The starting design was a helical minibinder of 93 residues, modelled against a VOC domain-containing protein. Its first two helices and the loop between them lay across the target's strands and neighbouring residues, while a later loop reached an adjoining patch.

Target sequence: MNYDNFFYPAEDLDESKKFYNEVLELPIKFDFSQKGMIAFNVGNEEAAIIIKDKQKFPDIQPSVWIEVENVQTTYEKLLKKNVKFRSKPFKIPTGWVVELYDPSGNIIGITDYNTE

Starting binder sequence: SKSRLEEAVERLIDEAEDVLANTGAITRAGKIIEEIKDALAAGDKQKVGEKVVKLLRNFDVKDMPPELKAAFEEAVEVLEEGGLVKGARRLLN

Structure prediction before any mutation:
Amino acid sequence: MNYDNFFYPAEDLDESKKFYNEVLELPIKFDFSQKGMIAFNVGNEEAAIIIKDKQKFPDIQPSVWIEVENVQTTYEKLLKKNVKFRSKPFKIPTGWVVELYDPSGNIIGITDYNTE
Amino acid sequence: SKSRLEEAVERLIDEAEDVLANTGAITRAGKIIEEIKDALAAGDKQKVGEKVVKLLRNFDVKDMPPELKAAFEEAVEVLEEGGLVKGARRLLN
């Protein structure tokens, strides 16, 4: 398991970009600002902080995303432990994803990069 | 005036960014797109070709939206015609 990214909403994307890039001095990892999303590096970590424009993505919530070797295998293992999921695993263009809740209701995303 | 390669790759970047921004957890693919932008700005056509193929391997062709698939097909066609990649068209079938 490795961190993939950390999502945070941005009320104003340009203002948030300046905060992370200029105030916190985090380098930009990738800039999709015309699509409402910007990623920042933290040190030498592969994982990124990713802000998403709340005006473009109104349902965005803070979440941590964890890369696993296989989402379906992880899902089945955790389901036997009575973990609460938002849905069954589903395919996205880059692999599989599933979202779960911790006991406090915080959202945790699980992803892989299995393209078959 | 932009070359045919620049236009095709820029359109690919736009379609890929749209898909990735709308589909969630994506740090690996997002980094590759930024590398394509950097290579394009540097005029490094060989690296553009390498990174486009690397990006394509991060997608399951069966799940690609039609607009993204078409953008990959055009970019790969131009790159193969220019001798910058080989056999990449098969990844799209």

The binder's first helix presented acidic side chains to target Lys35, its second helix rested against target Phe30 and Phe32, and the loop carrying binder Phe59 and Asp60 met target Lys91 and Pro93. No binding was measured; every structure and effect described here was predicted.

The first step changed binder proline 65 to glutamate, at a loop position that only grazed target Pro93. The mutation seemed to do nothing for predicted binding and was not kept. Glutamate made the same marginal contact, suggesting that neither side chain contributed much to the interface.

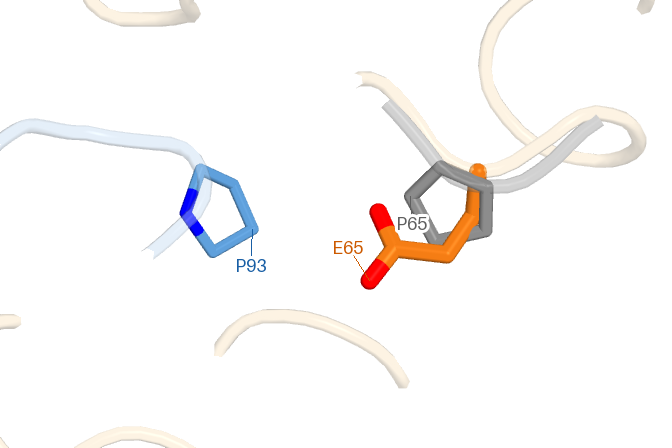
Proline 65 to glutamate beside target Pro93, with the old side chain in gray, the new one in orange and the target in blue. Only one of the repeated predictions is pictured each time, with dashes for its possible hydrogen bonds; a bond that most other predictions lack is treated as absent in the text.

Binder phenylalanine 59, which lay against target Pro93 and Thr94, was next changed to leucine. Predicted binding rose, and this variant became the parent sequence, the best design so far and the basis for further mutations. Leucine kept both partners, while binder Ile26 shifted from target Phe30 and Met37 to Thr94. A smaller hydrophobic side chain may have let the two loops settle together more comfortably.

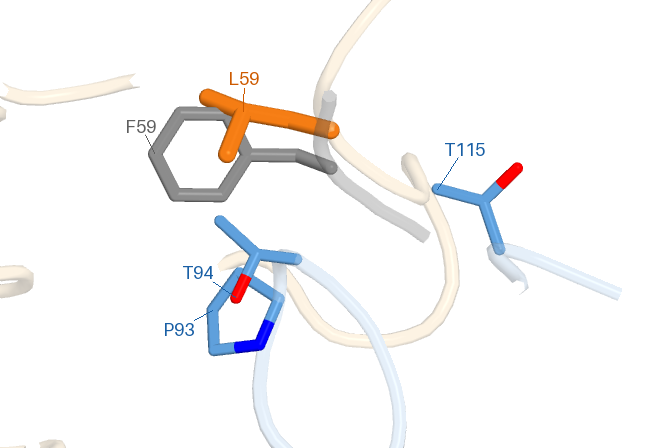
Phenylalanine 59 to leucine, with target Pro93, Thr94 and Thr115.

The third step changed binder glycine 24 to proline in the loop between the first two helices, where glycine had scarcely reached target Phe7. Computed binding was on par with that of the parent sequence, which was retained. The proline ring lay against target Trp65 and Val97, but binder Val19 lost target Pro93 and other contacts rearranged, so gains and losses may have cancelled.

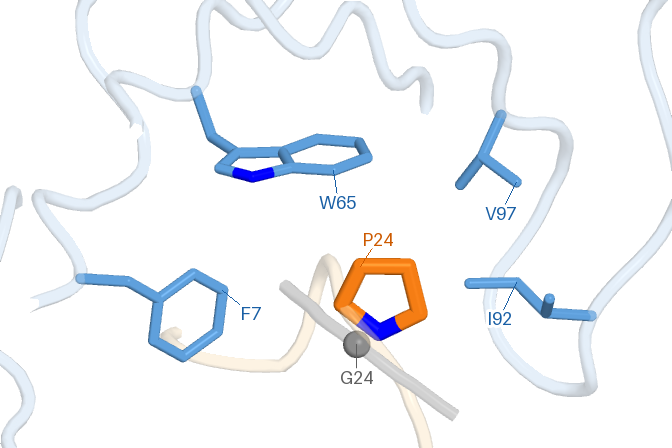
Glycine 24 to proline among target Phe7, Trp65, Ile92 and Val97.

In the binder's second helix, arginine 28 was changed to glutamine. Arginine had formed a salt bridge with target Glu67 and met Tyr113 through packing and a backbone hydrogen bond. The mutation appeared to hurt predicted binding and was set aside. Glutamine merely brushed target Glu46; shorter and uncharged, it probably could not replace arginine's reach or its attraction to a carboxylate.

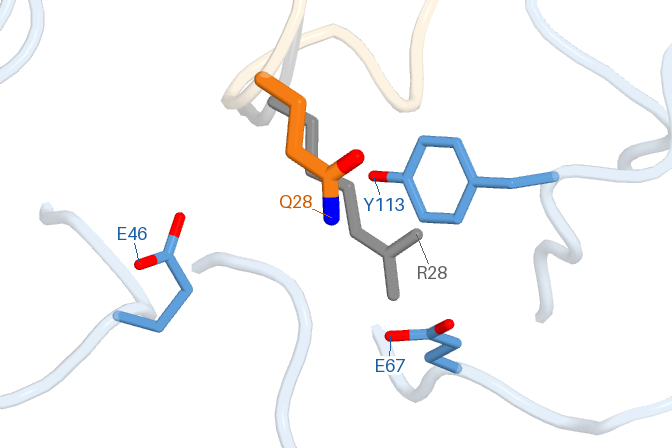
Arginine 28 to glutamine, with target Glu46, Glu67 and Tyr113.

The same arginine 28, the partner of target Glu67 and Tyr113, was then changed to isoleucine. Modelled binding dropped sharply, and arginine stayed. Isoleucine found no lasting contact with the target, and neighbouring binder Thr27 lost much of its hold on target Asp4. A short, branched hydrocarbon was apparently ill suited to a site offering a charged partner.

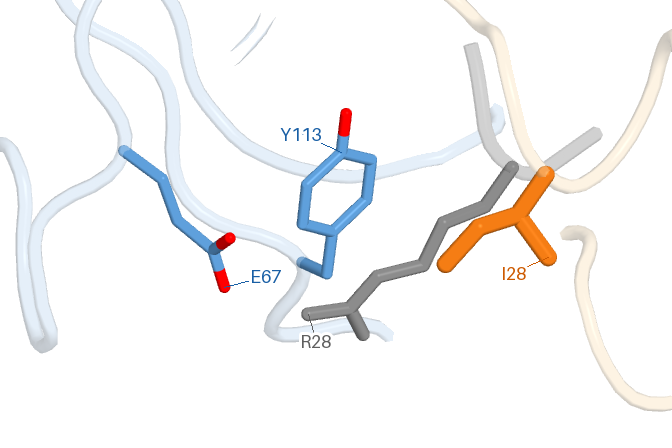
Arginine 28 to isoleucine, with target Glu67 and Tyr113.

The sixth step combined glycine 24 to proline with threonine 27 to asparagine. Glycine had lain at the edge of target Phe7, while threonine had hydrogen bonded to target Asp4 and rested against Asp4 and Lys29. Predicted binding was stronger than that of the parent sequence, and both mutations were carried forward. Pro24 nestled against target Trp65, Ile92 and Val97, with a backbone hydrogen bond to Asn5. Asn27 hydrogen bonded to target Lys29 and the backbones of Asp4 and Glu46. Since proline alone had made no clear difference, the gain probably depended on asparagine, whose amide both donates and accepts hydrogen bonds, perhaps acting together with the stiffer loop.

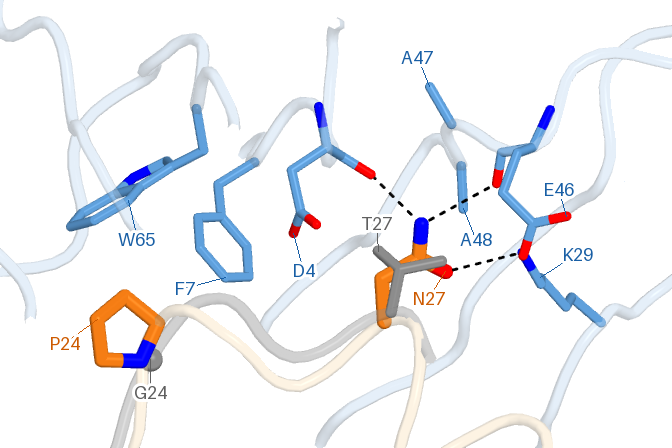
Glycine 24 to proline and threonine 27 to asparagine, with target residues including Asp4, Lys29, Glu46 and Trp65.

Binder asparagine 27, with its hydrogen bonds to target Asp4, Lys29 and Glu46, was then changed to valine. This seemed to harm computed binding, so asparagine remained. Valine touched target Asp4, Lys29 and Ala48, but its side chain could not hydrogen bond. Filling the space was presumably not enough among these polar groups.

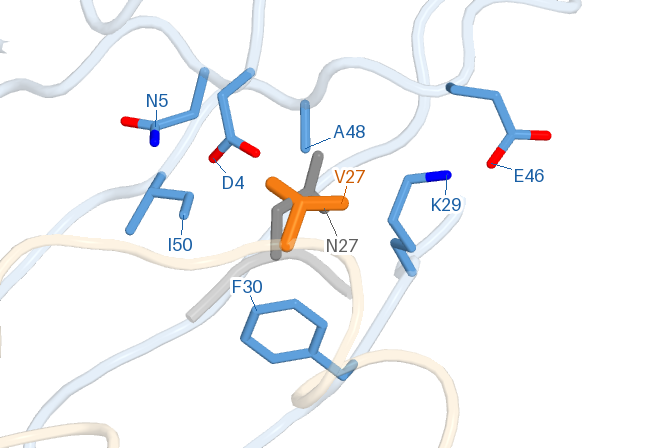
Asparagine 27 to valine, with target residues including Asp4, Lys29, Glu46 and Ala48.

The eighth step changed binder leucine 59, by now resting on target Pro93, to arginine. Predicted binding fell steeply, and the mutation was discarded. In an altered pose, arginine formed a salt bridge with target Glu67 and lay against Tyr113, while binder Asp60 lost its salt bridge to target Lys91. The new charge may have drawn the loop from its seat toward the site used by binder Arg28.

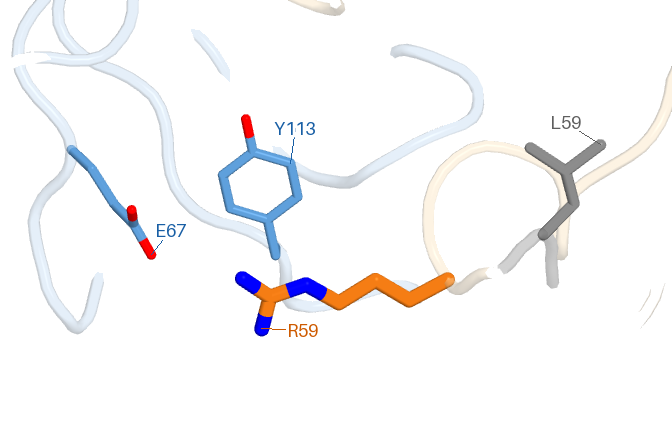
Leucine 59 to arginine, with the old binder laid onto the new pose beside target Glu67 and Tyr113.

Binder arginine 28, still paired with target Glu67 and lying against Tyr113, was next changed to methionine. This variant was predicted to bind far more weakly than the parent sequence and was not kept. Methionine made no stable contact with the target despite being long and flexible. Together with glutamine and isoleucine, it suggested that the position needed a positive charge as well as length.

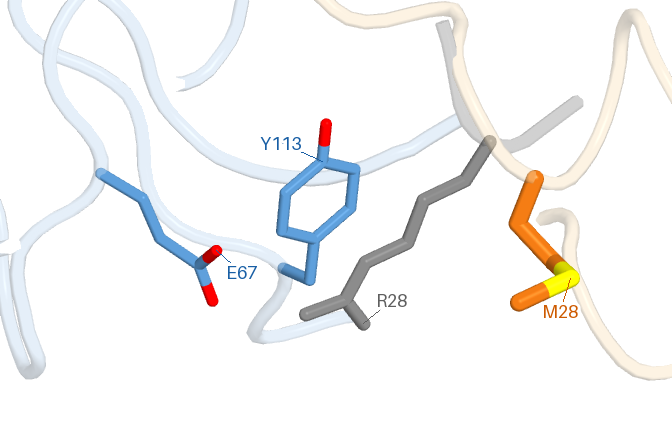
Arginine 28 to methionine, with target Glu67 and Tyr113.

The tenth step changed binder leucine 59 to proline, again at the contact with target Pro93. The mutation appeared to hurt badly in the prediction, and leucine was retained. Proline only skimmed target Pro93 and Thr94, and contacts around binder Pro24 and Ala25 shifted. Its ring probably lacked leucine's reach and may also have constrained the loop unfavorably.

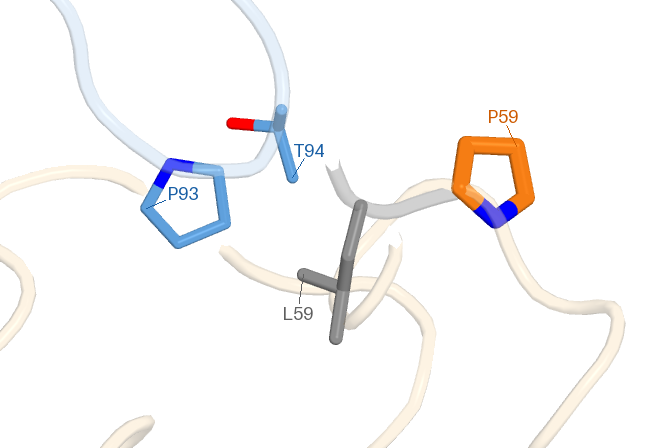
Leucine 59 to proline beside target Pro93 and Thr94.

Two mutations in the binder's second helix followed, isoleucine 33 to valine and glutamate 34 to glutamine. Isoleucine had touched target Phe32, while glutamate had lain on target Phe30 and hydrogen bonded to the backbone of Asp31. Modelled binding rose, and the pair entered the parent sequence. The new residues made the same contacts as the old, leaving the gain unexplained. Removing a negative charge near target Asp31 might have helped, but neither mutation was tested alone.

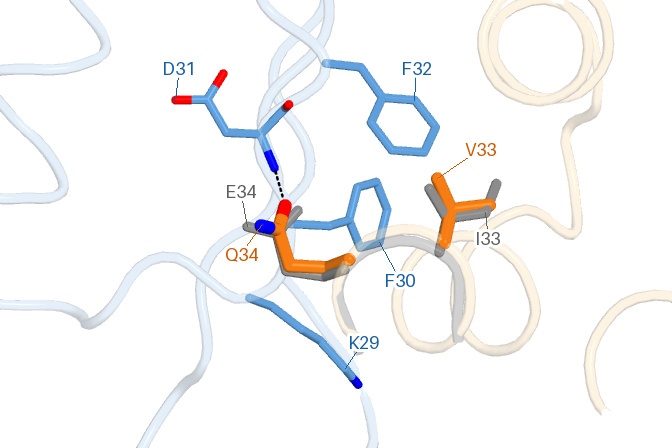
Isoleucine 33 to valine and glutamate 34 to glutamine along target Lys29, Phe30, Asp31 and Phe32.

In the binder's first helix, leucine 20 to alanine was paired with alanine 21 to tyrosine. Leucine had leaned on target Phe32, and the backbone of Ala21 had hydrogen bonded to target Lys52. Expected binding was weaker than that of the parent sequence, and neither mutation was kept. Ala20 still reached Phe32, whereas Tyr21 met target Phe57 and no longer bonded to Lys52. The lost hydrogen bond, thinner cover of Phe32, or both could have been responsible.

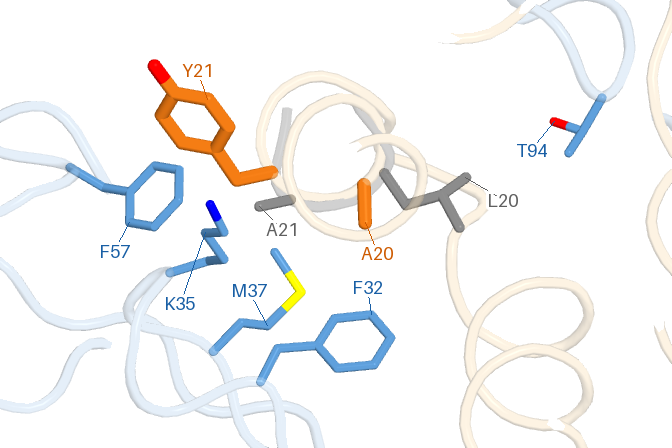
Leucine 20 to alanine and alanine 21 to tyrosine, with target residues including Phe32, Met37 and Phe57.

The thirteenth step changed binder aspartate 63 to alanine. This loop residue had formed a salt bridge with target Lys91 and also contacted Pro93. The mutation seemed to have no effect on predicted binding, and the parent sequence stood. Alanine only brushed target Lys91, Ile92 and Pro93, while binder Asp60 came to rest against Lys91 and may have compensated.

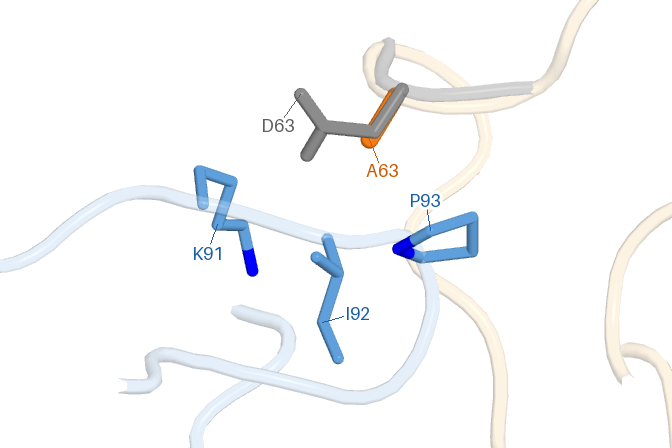
Aspartate 63 to alanine, with target Lys91, Ile92 and Pro93.

Glutamine 46, in the binder's third helix and without a persistent target contact, was changed to aspartate. Computed binding stayed level, and the mutation was not adopted. Aspartate likewise found no partner, as would be expected away from the interface.

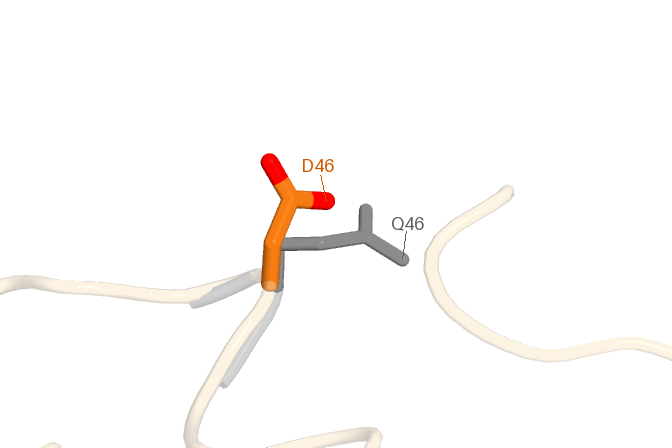
Glutamine 46 to aspartate, with no target residue near enough to be drawn.

Binder aspartate 63, with its salt bridge to target Lys91 and its contact with Pro93, was then changed to lysine. Predicted binding was comparable to that of the parent sequence, which again stood. Lysine lay against both residues without the salt bridge. Since neither removing nor reversing the charge mattered much, this ion pair probably contributed little.

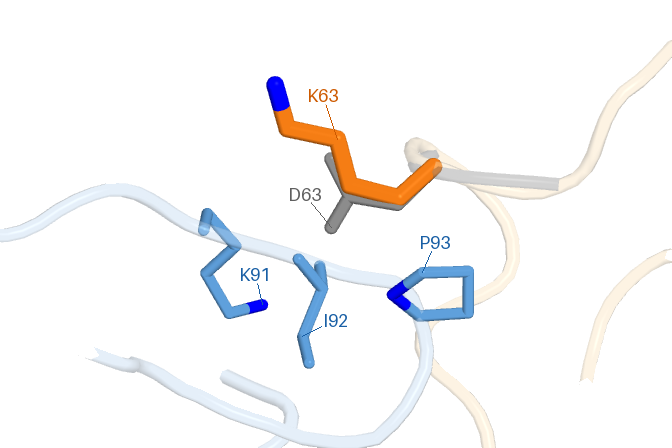
Aspartate 63 to lysine, with target Lys91, Ile92 and Pro93.

The sixteenth step joined alanine 21 to tryptophan with glutamine 34 to tyrosine. Alanine had made the backbone hydrogen bond to target Lys52, and glutamine had rested on target Phe30 while bonding to the backbone of Asp31. The pair appeared to damage modelled binding severely and was dropped. Trp21 contacted target Lys35 and Phe57, and Tyr34 contacted target Phe30 and Asp31, but both hydrogen bonds disappeared, as did the salt bridge from binder Asp14 to target Lys35. The bulky rings may have displaced these polar contacts, although their separate effects could not be distinguished.

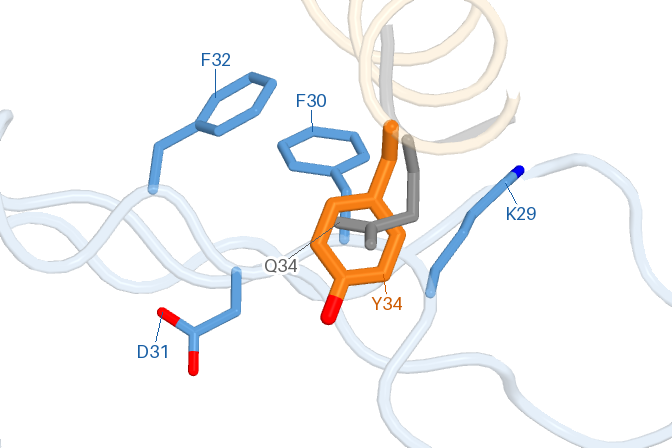
Glutamine 34 to tyrosine along target Lys29, Phe30, Asp31 and Phe32.

Binder isoleucine 26, at the start of the second helix, was changed to alanine. It had sat among target Phe7, Phe30, Phe32 and Met37. Predicted binding rose, and the mutation was kept. Alanine retained only Met37, and binder Thr23 and Pro24 also lost interactions, so the contacts did not explain the gain. Relief of crowding or alanine's greater preference for helices might have contributed.

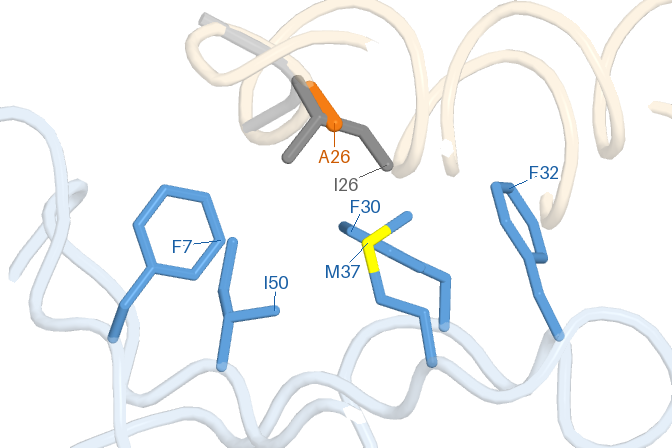
Isoleucine 26 to alanine among target Phe7, Phe30, Phe32, Met37 and Ile50.

This variant was the best of the series, with a confidently modelled interface and far better predicted binding than the starting design. It carried glycine 24 to proline, isoleucine 26 to alanine, threonine 27 to asparagine, isoleucine 33 to valine, glutamate 34 to glutamine and phenylalanine 59 to leucine.

Final binder sequence: SKSRLEEAVERLIDEAEDVLANTPAANRAGKIVQEIKDALAAGDKQKVGEKVVKLLRNLDVKDMPPELKAAFEEAVEVLEEGGLVKGARRLLN

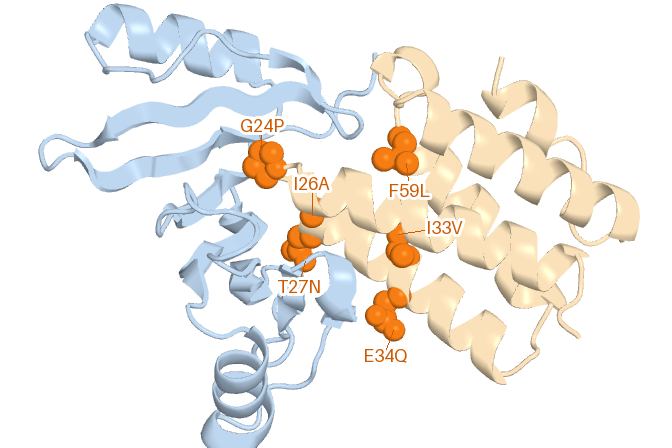
The final complex, with the target in pale blue, the binder in pale orange and side chains that differ from the start as orange spheres.

Overall, the predictions favored a binder anchored by Arg28, long and positively charged, against target Glu67 and Tyr113, and by a medium-sized hydrophobic side chain, Leu59, against target Pro93. They favored a hydrogen-bonding amide at binder position 27, facing target Asp4, Lys29 and Glu46, accompanied by Pro24 against target Trp65, Ile92 and Val97, and a small residue at position 26. Binder Val33 and Gln34 were preferred as a pair along target Phe30 to Phe32. The best design also kept Leu20 on target Phe32, Ala21 by target Lys52, and acidic residues around target Lys35, although those acids were never varied.

The predictions disfavored uncharged replacements at binder position 28, arginine or proline at 59, valine at 27, and the paired mutations that put large aromatic rings at 21, or at 21 and 34. Positions 46, 63 and 65 tolerated the substitutions tried. In these models, the target was better served by well-placed charge and hydrogen bonds, with hydrophobic side chains of modest size, than by added bulk.